Client: The target is Caur_2542, a UPF0173 metal-dependent hydrolase from Chloroflexus aurantiacus. The site is mostly loops, with some helix and strand, and mixes hydrophobic and charged residues.

Target sequence: MATLGRNVTITLIGHGTFHLTTPEGRNILIDAWVDGNPVCPEPWKARVRENLAAIFVTHGHFDHIADLVDLARETGATVVCQYDMVPYLEGEGIPAAQLVGFNKGGTVTVADVRATMTTAHHSSTIYENGQIINLGTAAGYVLRFSNGFTVYHTGDTCVTMDMQIIGELYRPDLVILPIGDHFTMDPRQAAYALKLIGAKYAIPEHYGTFPILTGTPEALIEHCREFGVTTEVIALKPGESVS

Starting antibody Fv: VH: EVQLVQSGAEVKKPGESLRISCKGSGYSFTDYYMHWVRQAPGQGLEWMGGINPKGGSTGYNQKFQGRVTISADKSISTAYLQWSSLKASDTAMYYCARLGYDFRGPFYFDYWGQGTLVTVSS VL: AIQLTQSPSSLSASVGDRVTITCSATQSVKWMHWYLQKPGQSPQLLIYLGSNRASGVPDRFSGSGSGTDFTLKISRVEAEDVGVYYCMQAWRYPYTFGQGTKVEIK

A model of the two together, with the target as the first chain:
């Protein structure tokens, strides 16, 4: 397994949910599909709750927010999300004091993390009582830690030229991006995204959880060779960490 | 169209091993999780666990973790439920059920097998 | 685990009656699903994702509700509607069923 050597630990919880421990020892979660997630290892259901400082939310689809309200209420964690999700989450029972809403291009500091919200090209809705509730637009995050280590989590998206701008402005060390096809980039599109971004490391996500999500890390690696991309792909299994 | 056909009834003694099967047809077997649901005599339905037949990953109800093994052979579109050592309390009807999903939301059991009665008695 | 409690546990109806079955969850769930197990048969899907009827299910069956409280209604019961009705949630592991509502036609 590759070594980051920057006092950041990144663990795939399952599908699109990630647990990170920051250089200052703070625990954060990106998205919140845990208890009902078919690939989440049992020990990590308890561990994601331990000393959780913040939850960063990419968008409102069920496979990203299913456990958000419960986790936020149980842990007291700050929930960081797109502004238009705030009224919905408050109505679901997350205390207003825990909610930090902002929008694309903005930067907030939560725990020891400076988080800049980026574009992502995906829907963000939830189906409730026969109605489609709009939760705003999907988002990605550039997370800058106190020691300068920078993670770009693209969120669910297609490949887009915005990724080149994000790569140039923020110079992320590591990218977390979907490869599953069907609802997001396939492995070939994701390899091209890595070309645009230029990060040293990539962690693929959002594949295999549903059988229709057919992309694989092996296919991503093959297409990286096709485009001359030197980004090192770190394919984590659920419950595996890199640090 | 979509059919889930299970293996026949079994009569076993405590301590014996058993594997029952569920064969899916009329759809792409590897496109859907297959789950097992138990119904003890005169009782309701109880979810046991399931498998993603594409990669073989499994998830279990904690009650049954370590008691049963769920597996699949995608080359013959078949899922299995297996005990290494049966108990009298394993006497029940066992159903396989396909886990359906819609982009608006998962999950629900859209098709069920006919059931396999397992009787464990000394 | 999310426990589902159905009410009533049994009922006897005449053809043409309106039947209402409720399902209460110990925690909020996004969607409730409903199954019918006719005598001697495996369960079959009636209602999924709260209010959608499964293929071939007559429009006399309807589902509604949100949060912790859900309802299945049969607007005019028919003789073929006998059996045990189950609510089910798959919002969180472990997936759970209600204890069942036995419907008899007199």
């Amino acid at each position: 397994m590759a070594t980051l050597g920057r006092n950041v630990t990144i663990t795939l919880i399952g599908h699109g949910t990630f647990h990170l421990t920051t250089p200052e020892g703070r625990n954060i979660l990106i998205d919140a599909w845990v208890d009902g997630n078919p690939v989440c290892p049992e020990p990590w259901k308890a561990r994601v709750r331990e000393n959780l400082a913040a939850i960063f939310v990419t968008h409102g689809h069920f496979d990203h927010i299913a456990d958000l309200v419960d986790l936020a209420r149980e842990t007291g964690a700050t929930v960081v999300c797109q502004y238009d999700m705030v009224p919905y989450l408050e109505g679901e029972g997350i205390p207003a004091a825990q909610l930090v809403g902002f929008n694309k291009g903005g930067t907030v500091t939560v725990a020891d993390v400076r988080a800049t919200m980026t574009t992502a090209h995906h829907s963000s809705t939830i189906y409730e009582n026969g109605q489609i509730i709009n939760l705003g637009t999907a988002a990605g995050y550039v997370l800058r830690f106190s020691n300068g280590f920078t993670v770009y989590h693209t969120g669910d998206t297609c490949v887009t030229m915005d990724m080149q701008i994000i790569g140039e402005l923020y110079r992320p060390d590591l990218v977390i991006l979907p490869i599953g096809d069907h609802f997001t980039m396939d492995p070939r599109q994701a390899a091209y995204a890595l070309k645009l971004i230029g990060a040293k490391y990539a962690i693929p996500e959002h594949y295999g959880t549903f059988p229709i999500l057919t992309g694989t890390p092996e296919a991503l690696i093959e297409h990286c060779r096709e485009f001359g991309v030197t980004t090192e792909v770190i394919a984590l299994k659920p419950g595996e960490s890199v640090s | 169209e979509v059919q889930l056909v299970q293996s026949g009834a079994e009569v076993k003694k405590p301590g014996e091993s058993l594997r029952i099967s569920c064969k899916g047809s009329g759809y792409s077997f590897t496109d859907y999780y297959m789950h097992w649901v138990r119904q003890a005599p005169g009782q309701g339905l109880e979810w046991m666990g399931g498998i993603n037949p594409k990669g073989g990953s499994t998830g279990y109800n904690q009650k049954f973790q370590g008691r049963v093994t769920i597996s699949a052979d995608k080359s013959i579109s078949t899922a299995y439920l297996q005990w290494s050592s049966l108990k009298a309390s394993d006497t029940a009807m066992y159903y396989c059920a396909r886990l359906g999903y819609d982009f608006r939301g998962p999950f629900y059991f859209d098709y069920w097998g006919q059931g396999t009665l397992v009787t464990v008695s000394s | 685990a999310i426990q589902l409690t159905q009410s009533p546990s049994s009922l006897s109806a005449s053809v043409g009656d309106r039947v209402t079955i409720t399902c209460s969850a110990t925690q909020s769930v996004k969607w409730m699903h409903w199954y019918l197990q006719k005598p001697g048969q495996s369960p079959q899907l009636l209602i999924y994702l709260g209010s959608n009827r499964a293929s071939g299910v007559p429009d006399r069956f309807s589902g509604s509700g949100s949060g912790t409280d859900f309802t299945l209604k049969i607007s005019r019961v028919e003789a073929e509607d006998v059996g045990v009705y189950y609510c089910m949630q798959a919002w969180r592991y472990p997936y759970t069923f209600g204890q069942g509502t036995k419907v008899e036609i007199k």

Consultant: All structures and binding changes here are computed from modelled interfaces, not measured. Numbering is sequential along each chain. Antibody residues are marked heavy or light; unmarked residues are the target's. The parent is the best design so far.

Client: What does heavy K54R/R98K with light S28K/K30S do?

Consultant: It is predicted to be advantageous and becomes the parent. The starting antibody has no reliable placement, but now heavy R54 hydrogen-bonds to the P211 backbone and rests against T214. The other new residues make no lasting contact, though no single mutation can be credited.

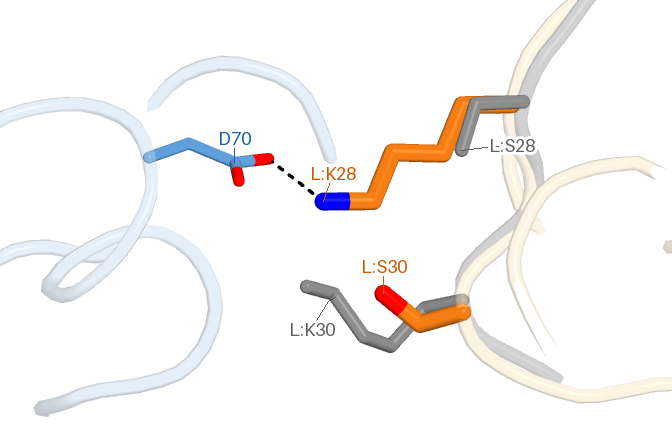
Light S28K/K30S near D70, with the old binder overlaid on the new pose, old side chains gray, new ones orange and target residues blue. In every panel, a dashed line is a polar contact in that particular model; the description keeps to bonds found in a majority of the models.

Client: And heavy G59K?

Consultant: This is expected to enhance affinity and is kept. Glycine makes no stable contact, while lysine sits near the similarly charged K45, which hardly explains a gain. Light Y93 newly meets G36, so the benefit may be indirect.

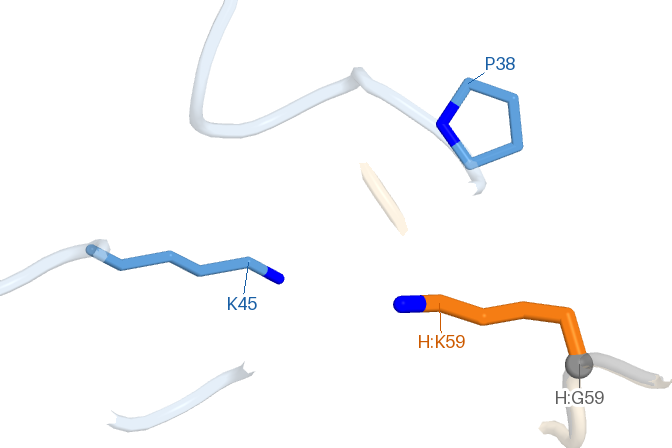
Heavy G59K with P38 and K45, the old binder overlaid on the new pose.

Client: How about heavy R104V/P106E with light R92K?

Consultant: That is predicted to be severely damaging, so the parent stays. In the parent, heavy R104 packs against and hydrogen-bonds to Y127, heavy P106 grazes F62, and light R92 forms salt bridges with D35, D67 and D70. The variant cannot be placed reliably. Valine's side chain cannot hydrogen-bond, losing proline may loosen CDR-H3, and lysine bridges several acids less readily than arginine; any of these could contribute.

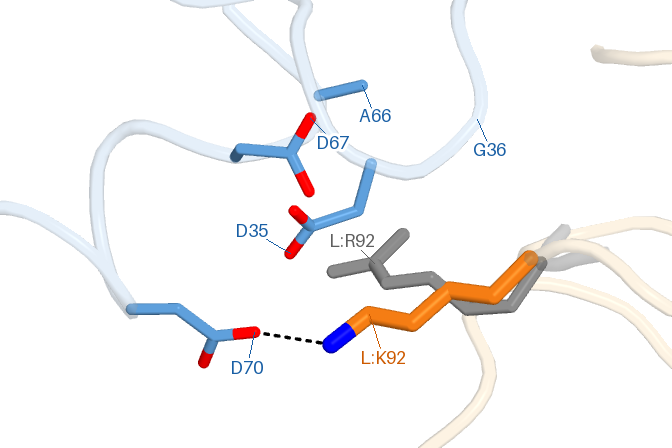
Light R92K with D35, D67 and D70.

Client: What about heavy R54S/K59Y/K98R with light S30K/S55T?

Consultant: The combination is expected to enhance affinity and becomes the parent. Heavy S54 lies against P211, giving up arginine's backbone hydrogen bond. Heavy Y59 brushes V39 in place of the lysine near K45, and light K30 gains contact with A66. Heavy 98 and light 55 remain unengaged.

The pose also shifts: heavy F103 meets Y127, light W91 covers D35 and G36, and light R92 loses its bridges to D35, D67 and D70. Aromatic packing may outweigh those losses, but the mutations' effects cannot be separated.

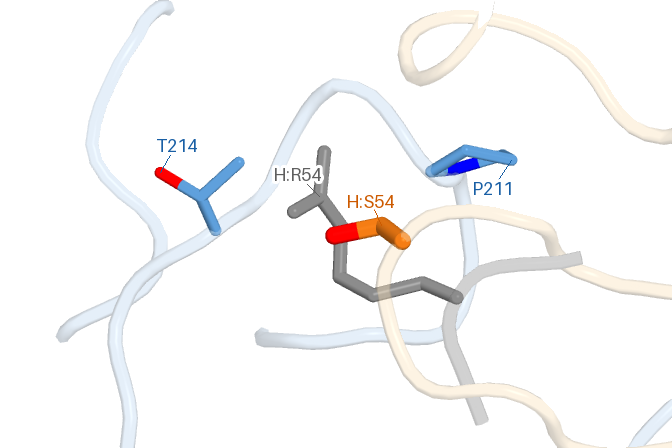
Heavy R54S beside P211 and T214.

Client: Does heavy S57E/L99F matter?

Consultant: It is predicted to be tolerated without benefit, and is not kept. Neither position holds the target before or after. Elsewhere, gains such as heavy P106 against F210 may offset losses such as heavy N52's hydrogen bond to the G208 backbone.

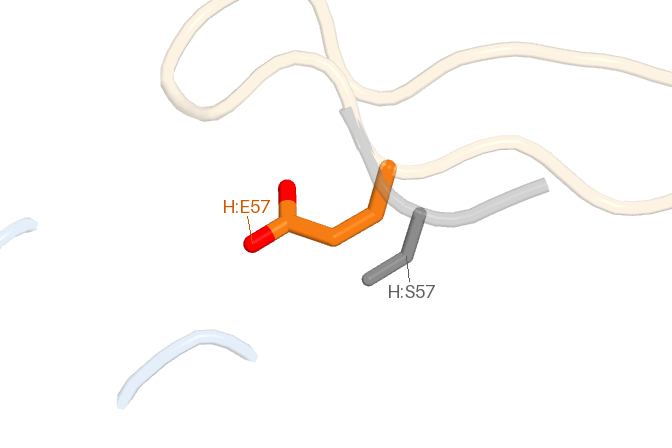
Heavy S57E, with no target residue close enough to draw.

Client: And heavy G50Y/Y59G?

Consultant: This pair is expected to reduce affinity sharply and is dropped. Unlike glycine, heavy Y50 presses on P38 and hydrogen-bonds to its backbone, while heavy 59 loses its faint touch on V39. The pose moves, costing heavy Y33 its T209 backbone bond and P211 packing, and heavy D31 its I212 contact. The added bulk may displace the antibody, though heavy G59 could share the blame.

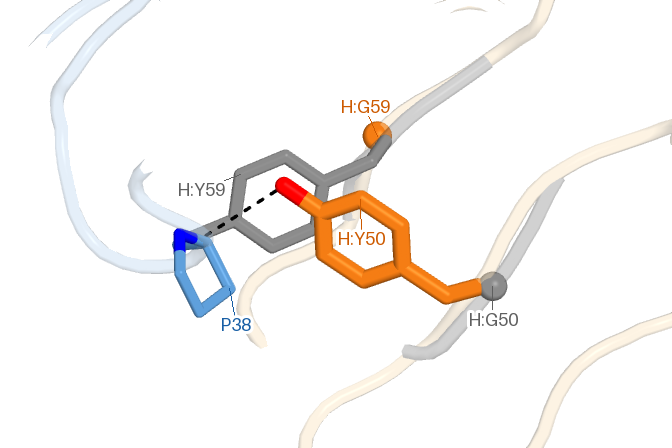
Heavy G50Y/Y59G near P38, the old binder overlaid on the new pose.

Client: What happens with heavy Q62E/Q65K?

Consultant: Predicted affinity is essentially unchanged, and the parent stays. These framework positions have no lasting contact in either form. Among small rearrangements elsewhere, light R92 trades a salt bridge with E42 for one with D35, perhaps an even exchange.

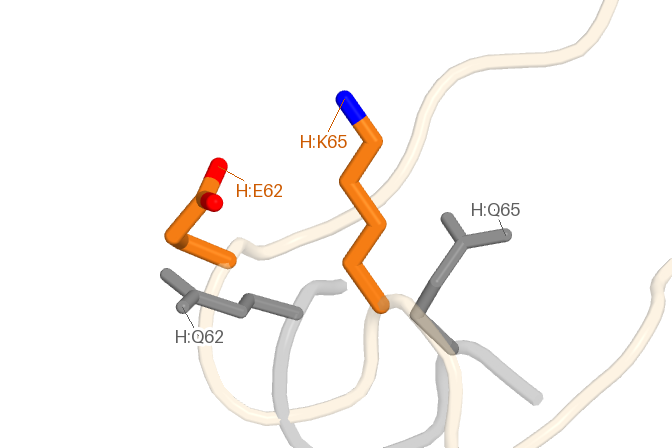
Heavy Q62E/Q65K, with no target residue nearby.

Client: And heavy S54Y alone?

Consultant: It is predicted to be tolerated, but is not adopted. Serine contacts P211 whereas tyrosine reaches T214, suggesting room for a ring but no reward for one.

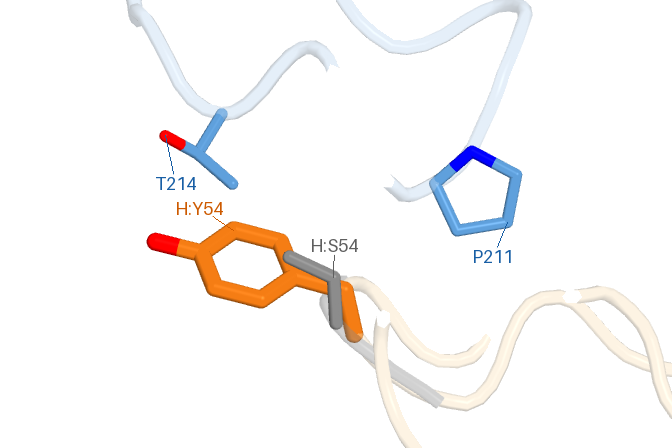
Heavy S54Y beside P211 and T214.

Client: How does heavy T30M/D31F with light S28K's lysine replaced, as light K28H, fare?

Consultant: The prediction is neutral, so the parent remains. Heavy M30 skims P211 and I212 as threonine does, and also T214. Heavy F31 rests on I212 like the aspartate, so extra hydrophobic bulk seems to add little. Light H28 replaces a salt bridge to D70 with a hydrogen bond, preserving a polar partner for that acid.

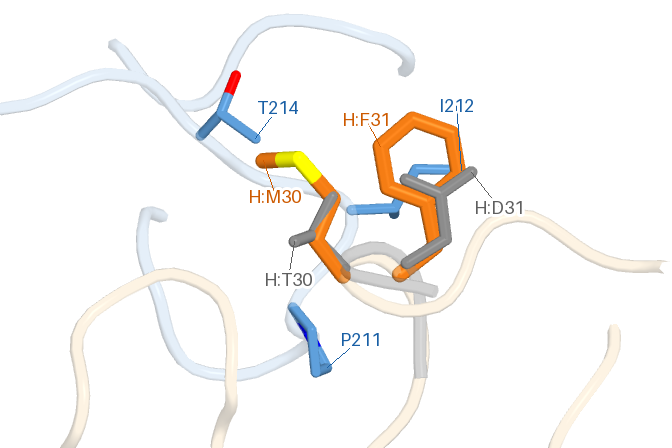
Heavy T30M/D31F with P211, I212 and T214.

Client: What of heavy Y59K/Q62E?

Consultant: This variant is predicted to be advantageous and is carried forward. Tyrosine's slight touch on V39 disappears, and neither new residue holds the target, so contacts do not explain it. The earlier gain from heavy G59K alone points toward the lysine.

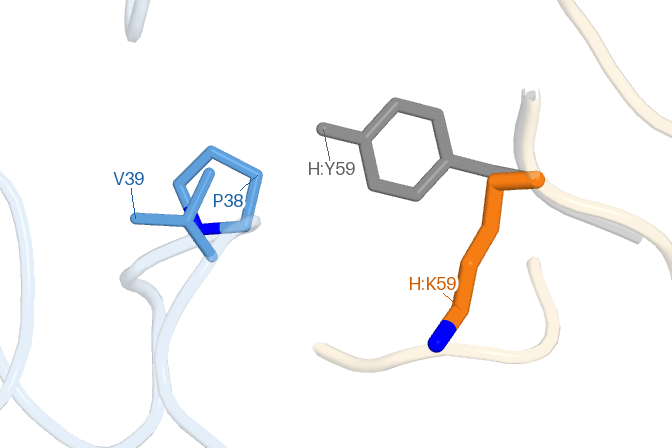
Heavy Y59K near P38 and V39.

Client: And heavy K59G/E62Q/L99F?

Consultant: These mutations are expected to reduce affinity and are set aside. None of the positions has a stable contact before or after, and light W31 even gains packing against F62. Losing the lysine is a plausible cause, with no evident mechanism.

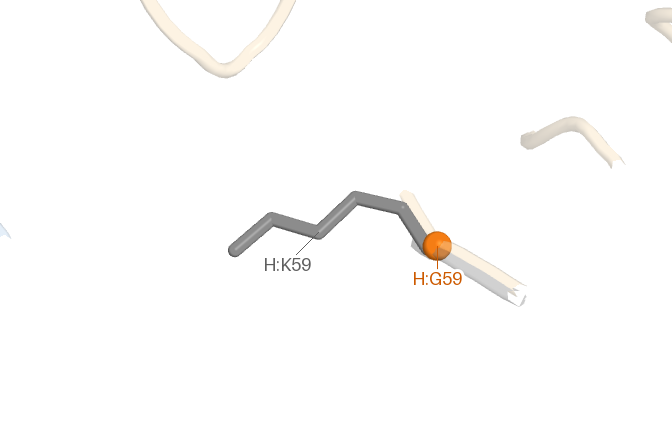
Heavy K59G, with no target residue in range.

Client: What does heavy S57E/K59N/E62Q give?

Consultant: It is predicted to be damaging, so the parent stands. Heavy N59 grazes P38 where lysine has no firm contact, heavy 57 and 62 stay unengaged, and light K30 loses a hydrogen bond to the A66 backbone. This again fits a preference for heavy K59, although heavy 62 changes alongside it.

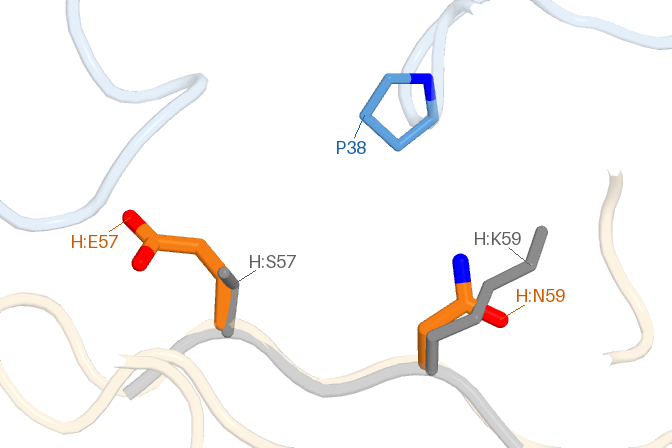
Heavy S57E/K59N with P38.

Client: How about heavy G55S/S57E?

Consultant: The pair is expected to enhance affinity slightly and becomes the parent. Neither CDR-H2 position engages the target before or after. Serine is less flexible than glycine and might steady the loop, but its effect is not isolated.

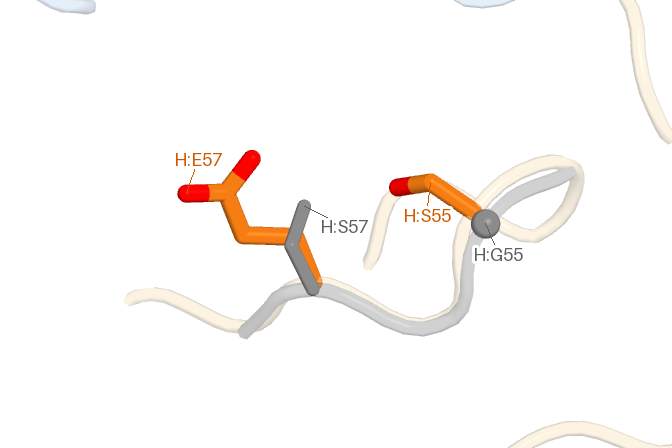
Heavy G55S/S57E, with no target residue nearby.

Client: And heavy S55G/Q65K?

Consultant: That is predicted to be mildly damaging and is not kept. Old and new residues alike lack lasting contacts. Since heavy Q65K also appears in a neutral variant, a small preference for heavy S55 is a reasonable inference.

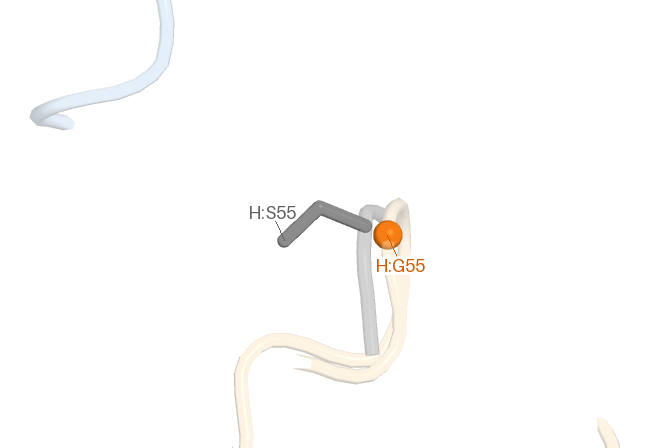
Heavy S55G, with no target residue in range.

Client: What does heavy Y33M change?

Consultant: It is predicted to be tolerated, with no gain, so tyrosine stays. The tyrosine packs against T209 and P211 and hydrogen-bonds to the T209 backbone; methionine retains only the P211 contact. New packing of heavy S54 on P211 and heavy F103 on T125 may compensate.

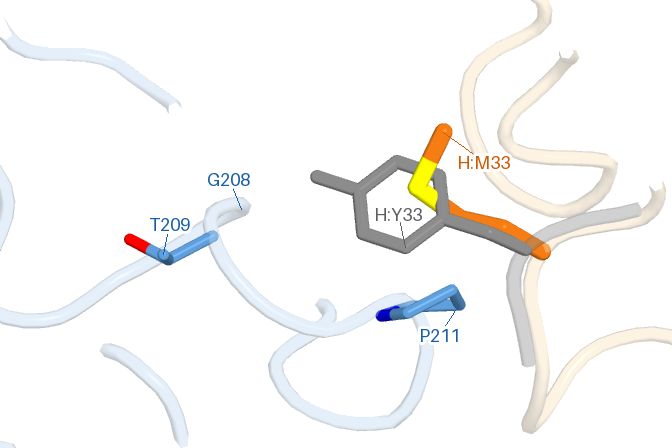
Heavy Y33M with G208, T209 and P211.

Client: And heavy S54Y/E62Q?

Consultant: Affinity is expected to stay about level, and the parent is retained. Tyrosine settles against T214, where serine only skims P211 and T214. Heavy 62 remains unengaged, and its apparent indifference strengthens the case for heavy K59 in the earlier variants.

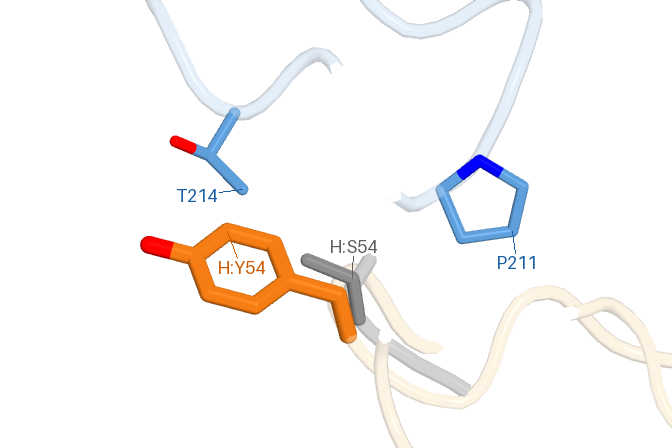
Heavy S54Y with P211 and T214.

Client: Which design is best overall?

Consultant: The parent established by heavy G55S/S57E, which is predicted to bind far better than the start and has a confidently modelled interface. It carries heavy K54S/G55S/S57E/G59K/Q62E and light S28K/S55T.

Its sequence: VH: EVQLVQSGAEVKKPGESLRISCKGSGYSFTDYYMHWVRQAPGQGLEWMGGINPSSGETKYNEKFQGRVTISADKSISTAYLQWSSLKASDTAMYYCARLGYDFRGPFYFDYWGQGTLVTVSS VL: AIQLTQSPSSLSASVGDRVTITCSATQKVKWMHWYLQKPGQSPQLLIYLGSNRATGVPDRFSGSGSGTDFTLKISRVEAEDVGVYYCMQAWRYPYTFGQGTKVEIK

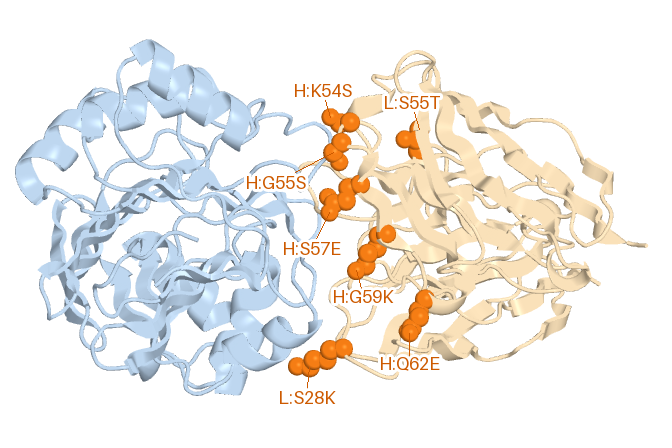
The whole final complex, with the target pale blue, the binder pale orange and side chains that differ from the start as orange spheres.

Client: So what does this target want from a binder?

Consultant: The predictions favor rings against its hydrophobic residues: heavy Y33 on P211, heavy Y101 and F107 on F210, heavy F107 and light Y93 on P38, and heavy P106 on F62. Heavy F103 and R104 meet Y127, while light W91 spans D35, G36, A66 and D67. Heavy D31 adds packing on I212, and light K30 on A66.

Polar contacts complete the modelled interface. Heavy N52 and Y33 hydrogen-bond to the G208 and T209 backbones, though methionine can serve at heavy 33. The basic light K28 and R92 pair with D70 and E42. The predictions also favor lysine at heavy 59 and, tentatively, serine at heavy 55, although neither has a firm contact.

Extra bulk at heavy 30, 31 or 54 brings no predicted gain. The combinations most disfavored are heavy G50Y/Y59G and the joint replacement of heavy R104, heavy P106 and light R92.